Researcher: The target is a tRNA pseudouridine(55) synthase from the PVC group.

Target sequence: MANLVQLKMMEDLDGILLVDKPEGMQFSTVIKTLKRKFGLVKVGHGGALDTMASGLFVLLVGGANKFAETLMNADRAYEGAFIKGKSTDTGDIYGREIPQPERVASLAELKGDVFQVEPRYCAVRREGAADYEVVDTGEHKQFLSHVYKFDVSSSDSSNEAHFSLLASKGVIVRALVSEMGAVLSSLRRTRVGKFDVADAVPFSKILEMDSGEFSACVIPASRALR

Starting binder sequence: MKTVKERAEDIKADVLEALEGTEKDPETALYRALYIVGYAINFLSSYAEFEDDNEKWDIVFELSDKYESGGITAEDIDDAIDKIINK

In silico complex, binder last:
């Protein structure tokens, strides 16, 4: 009897869950583990997060999945690091080294309106997820995105630089960093729209919860999206 | 802009290349294979989510289990692409 009541409560669970994903974990592992542990029927997300990345992963439980497009269209904030003077096929330190481009973008060129070509290693985009302005060069379409802030700190004695970034949907940080002749070495998503990673629950802590504690972390969509 | 099927074929080729390993340093080769396979699983996960298809999610979860155990192969990825994308 108690088990049937808890199963019904989990099937009716509806809202947004803010997860702090650890570096090195696939976002599908987060979804798989939570669905299996808590018996969740439907779990979506508000934007994929690369395996190398840590930080805010917004999950949509039950009926809150109708808000997936809203979250996928939201602005994002990031922190991270990159290694100057290196290029790889993935755009991060885990890729195979490739020749440096002959011309690299300056930081100033990567602020404001930025046209990006869809990179080789990206998640499938939802149809109609964004009103991208598309420029057809005859070979590839480019998507218009916007970089609101891109603050970089480094020293002359190090090839490593640290950054904070605030950007629109569609900005792929590995691709942005690659235009400077650099490779992404760490990435942490700190914000998706109004949601901040400071309010997220570490994945390891969620794994220690019972169903009651877990359901208390799920924020009703009517409250979360106001 | 590449279609989903065209991207799937690129991913298949990259997974095969990464798992067969042309990288000389064994540790670097291992990390590359893990991250390329990881990108492949992320791609399939996003497609299953976009399609809102529980059966496709089950295929992704089985891949994830093999990945975590260290037993994933290029054939596993190719088979998953056929089941999820190409049908």
């Amino acid at each position: 009897m108690a088990n049937l009541v808890q199963l019904k409560m989990m099937e009716d669970l509806d809202g947004i869950l803010l997860v702090d994903k650890p570096e090195g974990m696939q976002f599908s592992t987060v979804i798989k583990t939570l669905k299996r542990k808590f018996g969740l029927v439907k779990v979506g997300h508000g934007g994929a997060l690369d395996t190398m990345a840590s930080g805010l992963f917004v999950l949509l439980v039950g009926g809150a999945n109708k808000f997936a497009e809203t979250l996928m269209n939201a602005d994002r904030a990031y922190e991270g690091a990159f290694i100057k003077g290196k290029s790889t096929d993935t755009g991060d330190i885990y890729g195979r080294e490739i020749p440096q481009p002959e011309r690299v973008a300056s930081l100033a060129e990567l602020k404001g309106d930025v046209f990006q070509v869809e990179p080789r290693y990206c998640a499938v985009r939802r149809e109609g997820a964004a009103d991208y302005e598309v420029v057809d060069t005859g070979e590839h379409k480019q998507f218009l995105s916007h970089v609101y802030k891109f603050d970089v700190s480094s020293s002359d004695s190090s090839n490593e630089a640290h950054f904070s970034l605030l950007a629109s949907k569609g900005v792929i940080v590995r691709a942005l960093v690659s235009e400077m002749g650099a490779v992404l070495s760490s990435l942490r998503r700190t914000r998706v729209g109004k949601f901040d990673v400071a309010d997220a629950v570490p994945f390891s802590k969620i794994l220690e919860m019972d169903s009651g504690e877990f359901s208390a972390c799920v924020i009703p969509a009517s409250r979360a999206l106001r | 802009m590449k279609t989903v099927k065209e991207r799937a074929e690129d991913i298949k080729a990259d997974v095969l290349e990464a798992l067969e390993g042309t990288e000389k340093d064994p540790e670097t080769a291992l990390y590359r294979a893990l991250y390329i396979v990881g990108y492949a699983i992320n791609f399939l996960s996003s497609y299953a989510e976009f399609e809102d298809d529980n059966e496709k999610w089950d295929i992704v979860f089985e891949l994830s289990d093999k990945y975590e155990s260290g037993g994933i192969t290029a054939e596993d990825i190719d088979d998953a692409i056929d089941k999820i994308i190409n049908k």

Modeller: Every structure and outcome here is computed, and none has been checked by experiment.

Researcher: The first round is E49H. The binder's Glu49, in helix 2, rests against the target's His45. What happens?

Modeller: It ranks better and becomes the reference. His49 touches the target's Gly44, His45 and Met72 and hydrogen-bonds to the His45 backbone. The ring probably covers this strand more fully than glutamate does.

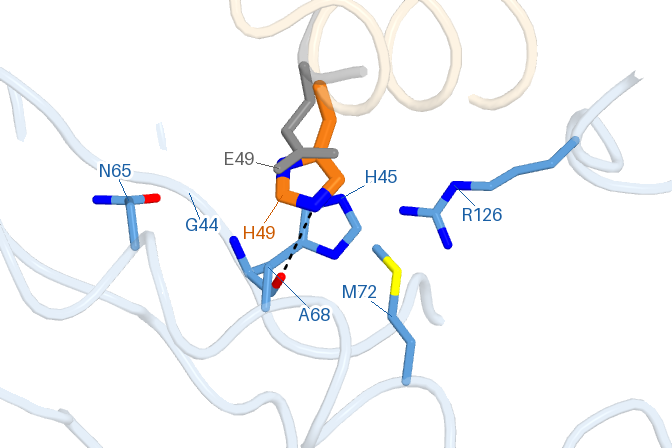
E49H near the target's Gly44, His45 and Met72, with the old side chain gray, the new one orange and target residues blue. These views use one predicted model apiece and draw its polar contacts as dashes; some don't hold up in repeat predictions, and the text doesn't count them.

Researcher: What about D10A, in helix 1? The binder's Asp10 lies against the target's Arg120.

Modeller: The replacement is predicted to be harmless, and the reference stays. Ala10 has no lasting contact with the target, so the aspartate's contact seems dispensable.

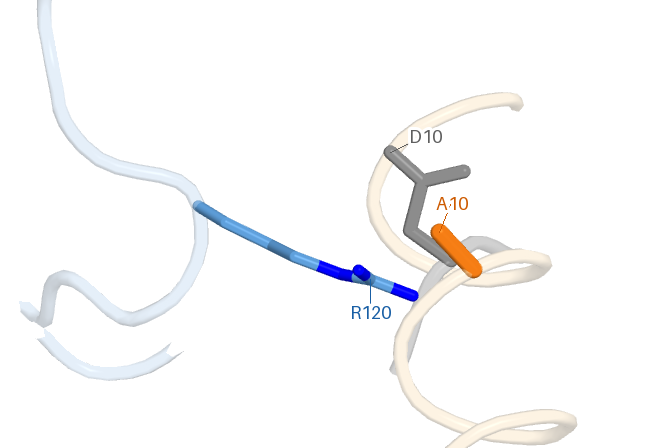
D10A beside the target's Arg120.

Researcher: In the same helix, the binder's Arg7 forms a salt bridge with the target's Glu118. How does R7M fare?

Modeller: It is a poorer predicted binder and is dropped. Met7 only grazes the target's Glu118 and Cys122. Methionine keeps much of arginine's length but lacks its charge and hydrogen-bond donors, which this loop region probably favors.

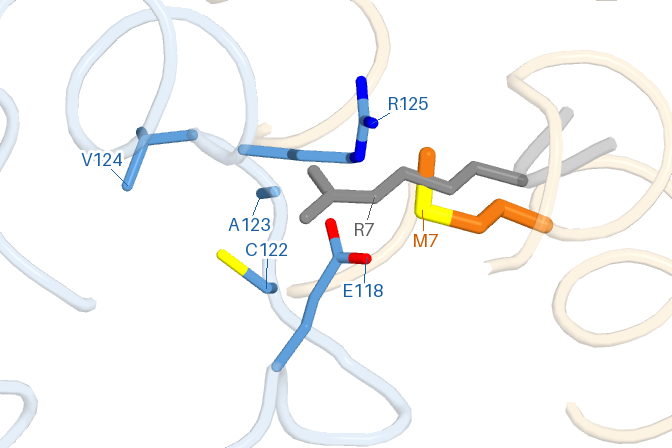
R7M with the target's Glu118 and Cys122 to Arg125.

Researcher: And H49F? The binder's His49 meets the target's Gly44, His45 and Met72, with that backbone hydrogen bond.

Modeller: The two are level by the score, so histidine stays. Phe49 touches the same residues without the hydrogen bond. That suggests the ring's packing matters more than the bond, though new contacts from the binder's Ser46 may also compensate.

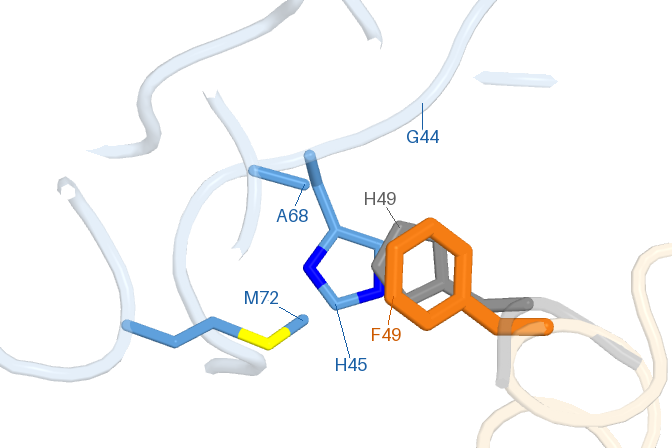
H49F by the target's Gly44, His45, Ala68 and Met72.

Researcher: In helix 3, the binder's Asp65 makes salt bridges with the target's Lys32 and Arg36. What does D65Y do?

Modeller: It ranks far worse and is discarded. Tyr65 leans on Lys32, but both salt bridges vanish, as does the hydrogen bond from the binder's Ser64 to that lysine. This basic face of the target's helix apparently needs an opposing negative charge.

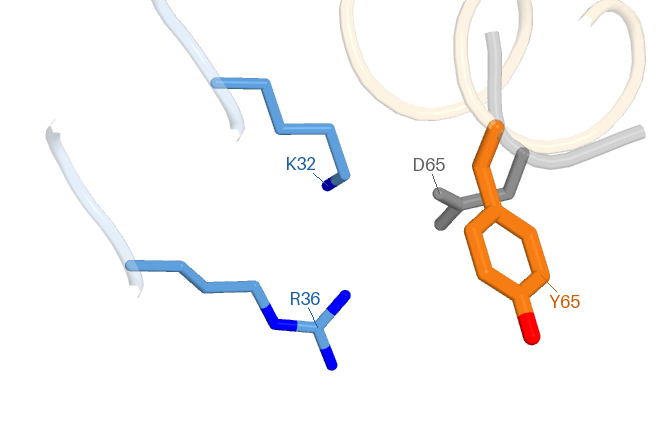
D65Y facing the target's Lys32 and Arg36.

Researcher: Take R32Q, in helix 2. The binder's Arg32 pairs with the target's Asp89 and lies against the target's Arg96, a like charge.

Modeller: The replacement is predicted to be very harmful, so arginine stays. Gln32 only hydrogen-bonds to the backbone of the target's Gly95. The salt bridge and the contact with Arg96 evidently outweigh any repulsion between the arginines.

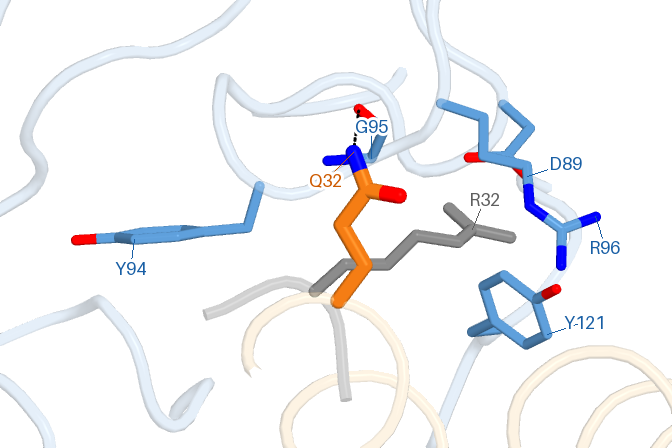
R32Q among the target's Asp89, Gly95 and Arg96.

Researcher: The binder's Ile41, also in helix 2, touches the target's Gln26. How does I41N compare?

Modeller: It is far inferior by the score and is not kept. Asn41 still touches Gln26 and adds a hydrogen bond to the target's Ser28, while the binder's Asn42 loses its bond to the target's Thr51. These contacts hardly explain so large a drop. Asparagine, polar and less suited to helices, may unsettle the binder's own packing.

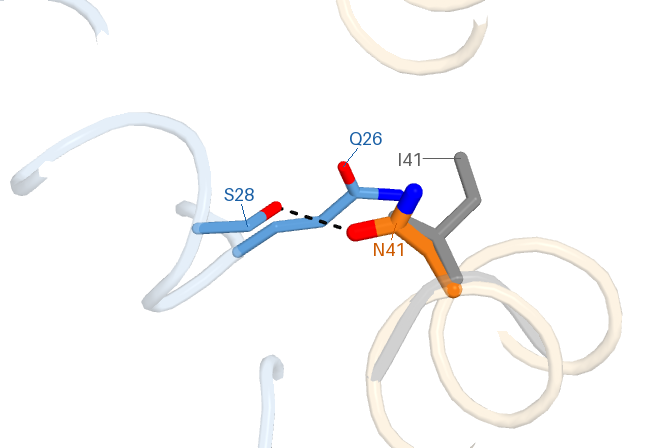
I41N next to the target's Gln26 and Ser28.

Researcher: What of F50D? In the reference, the binder's Phe50 in helix 2 has no consistent contact with the target.

Modeller: It ranks about the same, and the reference is unchanged. Asp50 merely brushes the target's Met72 and Arg125. With such different side chains tolerated, the position looks peripheral.

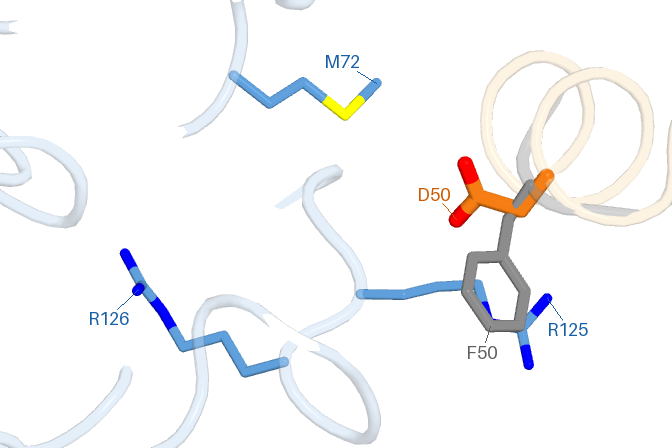
F50D near the target's Met72, Arg125 and Arg126.

Researcher: The binder's Tyr67, in helix 3, sits against the target's Gln26. What comes of Y67W?

Modeller: It is a better predicted binder and becomes the reference, keeping His49. Trp67 meets the same glutamine, perhaps covering it with a broader ring. Contacts also shift far away, where the binder's Arg7 and Tyr47 gain hydrogen bonds to the target's Val124 backbone and Glu127, respectively, so the cause is uncertain.

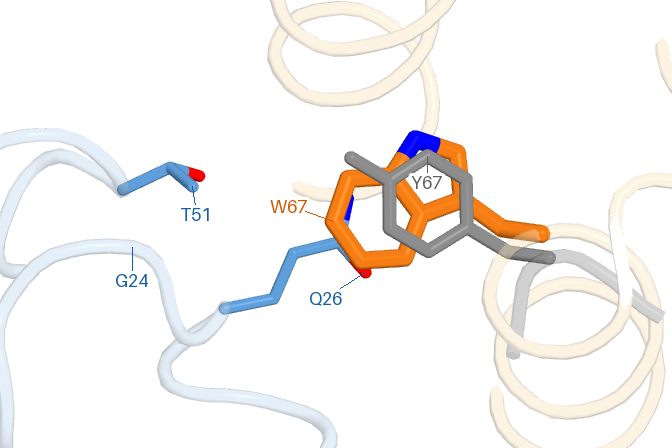
Y67W with the target's Gly24, Gln26 and Thr51.

Researcher: A turn away is S64T. The binder's Ser64 hydrogen-bonds to the target's Thr29 and Lys32 and rests on the lysine.

Modeller: This is superior by the score, so Thr64 joins His49 and Trp67 in the reference. It hydrogen-bonds to the target's Ser28 instead and nestles against Ser28, Thr29 and Lys32. Threonine retains a hydroxyl, and its extra methyl probably fills space against this helix.

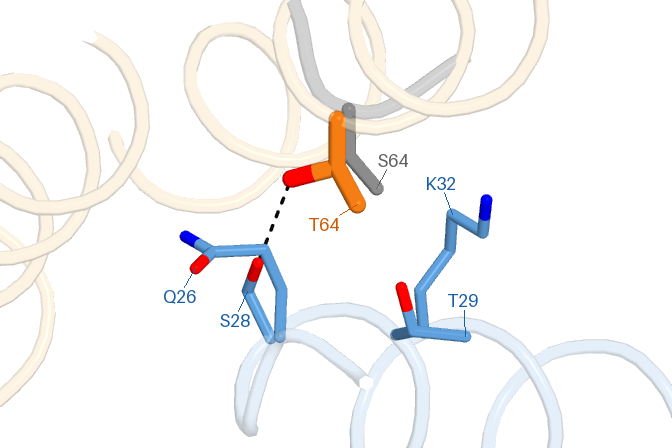
S64T against the target's Ser28, Thr29 and Lys32.

Researcher: In helix 2, the binder's Tyr39 contacts the target's Asp50, Tyr121 and Arg174, hydrogen-bonding to the arginine. What about Y39L?

Modeller: It ranks worse and is set aside. Of those partners, Leu39 keeps only Tyr121. Leucine is shorter and has no hydroxyl, so it presumably cannot reach across this pocket or make the polar contact.

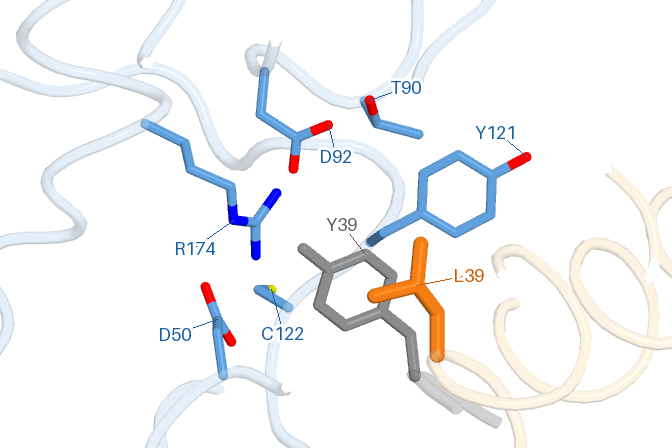
Y39L among the target's Asp50, Tyr121 and Arg174.

Researcher: The binder's Ser46, in the same helix, has no persistent partner on the target. Does S46D change anything?

Modeller: The replacement is predicted to be neutral and is not adopted. Asp46 gains a hydrogen bond to the target's His45, which may only repay the cost of taking a charged group partly out of water.

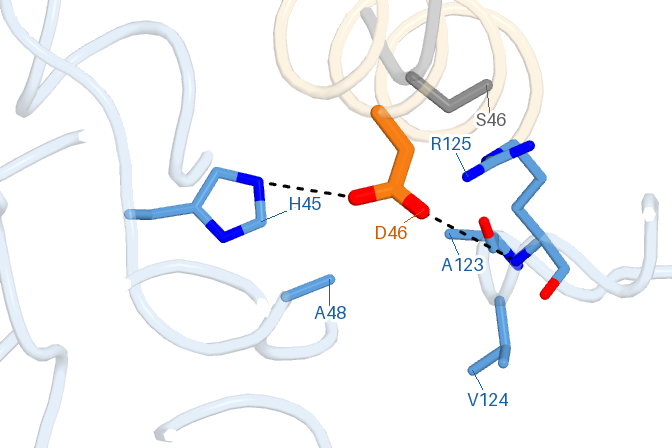
S46D near the target's His45, Ala123 and Val124.

Researcher: And S45A? The binder's neighboring Ser45 lies against the target's Phe27.

Modeller: It ranks level with the reference, which stands. Ala45 touches Phe27 too, so a small side chain seems sufficient, with or without a hydroxyl.

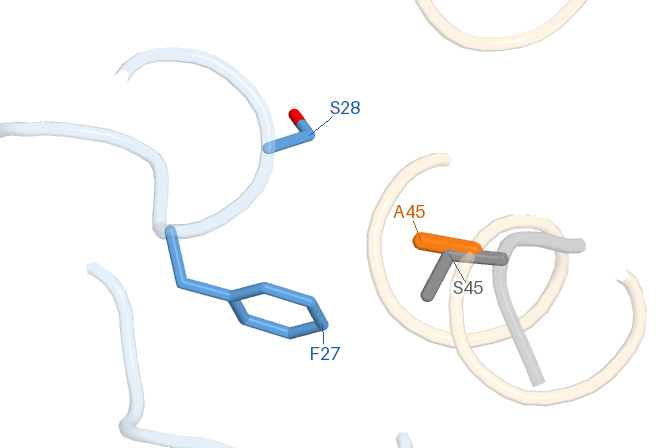
S45A beside the target's Phe27 and Ser28.

Researcher: Consider R32Y. The binder's Arg32 now has its salt bridge to the target's Asp89, contacts with Gly95 and Arg96, and a hydrogen bond to Tyr121.

Modeller: It is a much poorer predicted binder, and arginine remains. Tyr32 touches the target's Asp89, Gly95 and Arg96 and even hydrogen-bonds to Asp89, but the salt bridge and the Tyr121 bond are gone. Both neutral replacements fare badly, which points to the positive charge as the likely requirement.

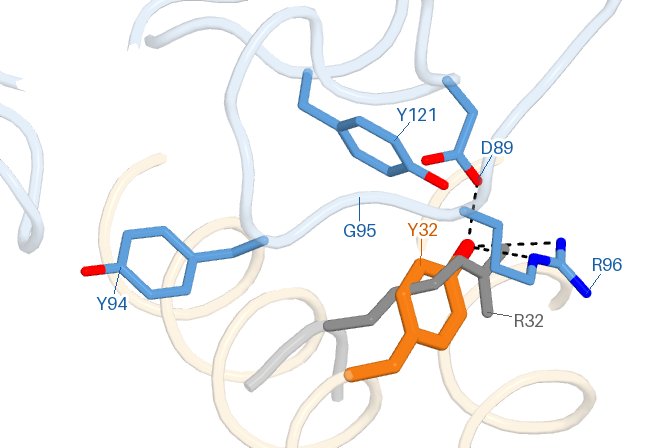
R32Y with the target's Asp89, Gly95, Arg96 and Tyr121.

Researcher: How about Y39N, a polar replacement where the binder's Tyr39 meets the target's Asp50, Tyr121 and Arg174?

Modeller: It is predicted to be harmful and is not kept. Like leucine, Asn39 touches only Tyr121. Short side chains lose out whether greasy or polar, so tyrosine's reach, with a hydroxyl at the tip, is probably what counts.

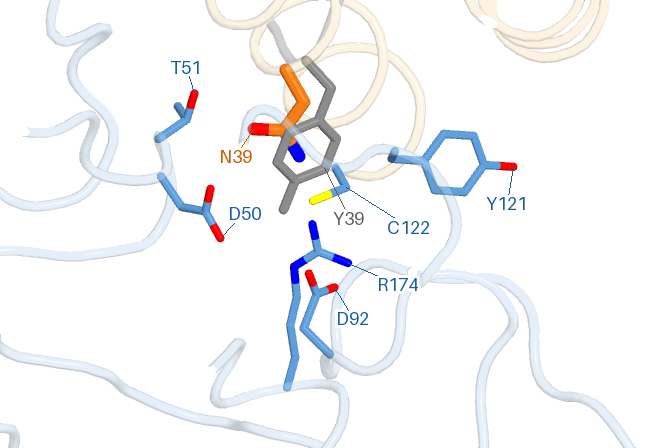
Y39N among the target's Asp50, Tyr121 and Arg174.

Researcher: Which design is best overall?

Modeller: The one carrying E49H/S64T/Y67W. It ranks far better than the start, and its interface is predicted with confidence.

Final binder sequence: MKTVKERAEDIKADVLEALEGTEKDPETALYRALYIVGYAINFLSSYAHFEDDNEKWDIVFELTDKWESGGITAEDIDDAIDKIINK

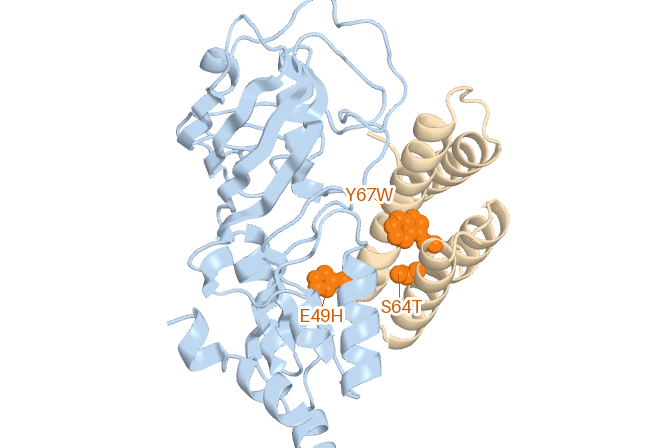
The final complex, with the target pale blue, the binder pale orange and the side chains that differ from the start as orange spheres.

Researcher: What does this target want from a binder?

Modeller: The predictions favor matched charges: the binder's Arg32 opposite the target's Asp89, and the binder's Asp65 opposite the target's Lys32 and Arg36. They also favor arginine at binder position 7, near the target's Glu118 to Val124 stretch, tyrosine at 39 reaching the target's Arg174, and isoleucine over asparagine at 41.

The predicted gains come from modestly larger side chains: a ring at binder position 49 over the target's Gly44 and His45, threonine at 64 against the target's Ser28, Thr29 and Lys32, and tryptophan at 67 by the target's Gln26. Binder positions 10, 45, 46 and 50 tolerate the replacements tried. The predictions advise against neutralizing binder positions 7, 32 or 65, shortening 39, or counting on a new hydrogen bond to make up for a lost salt bridge.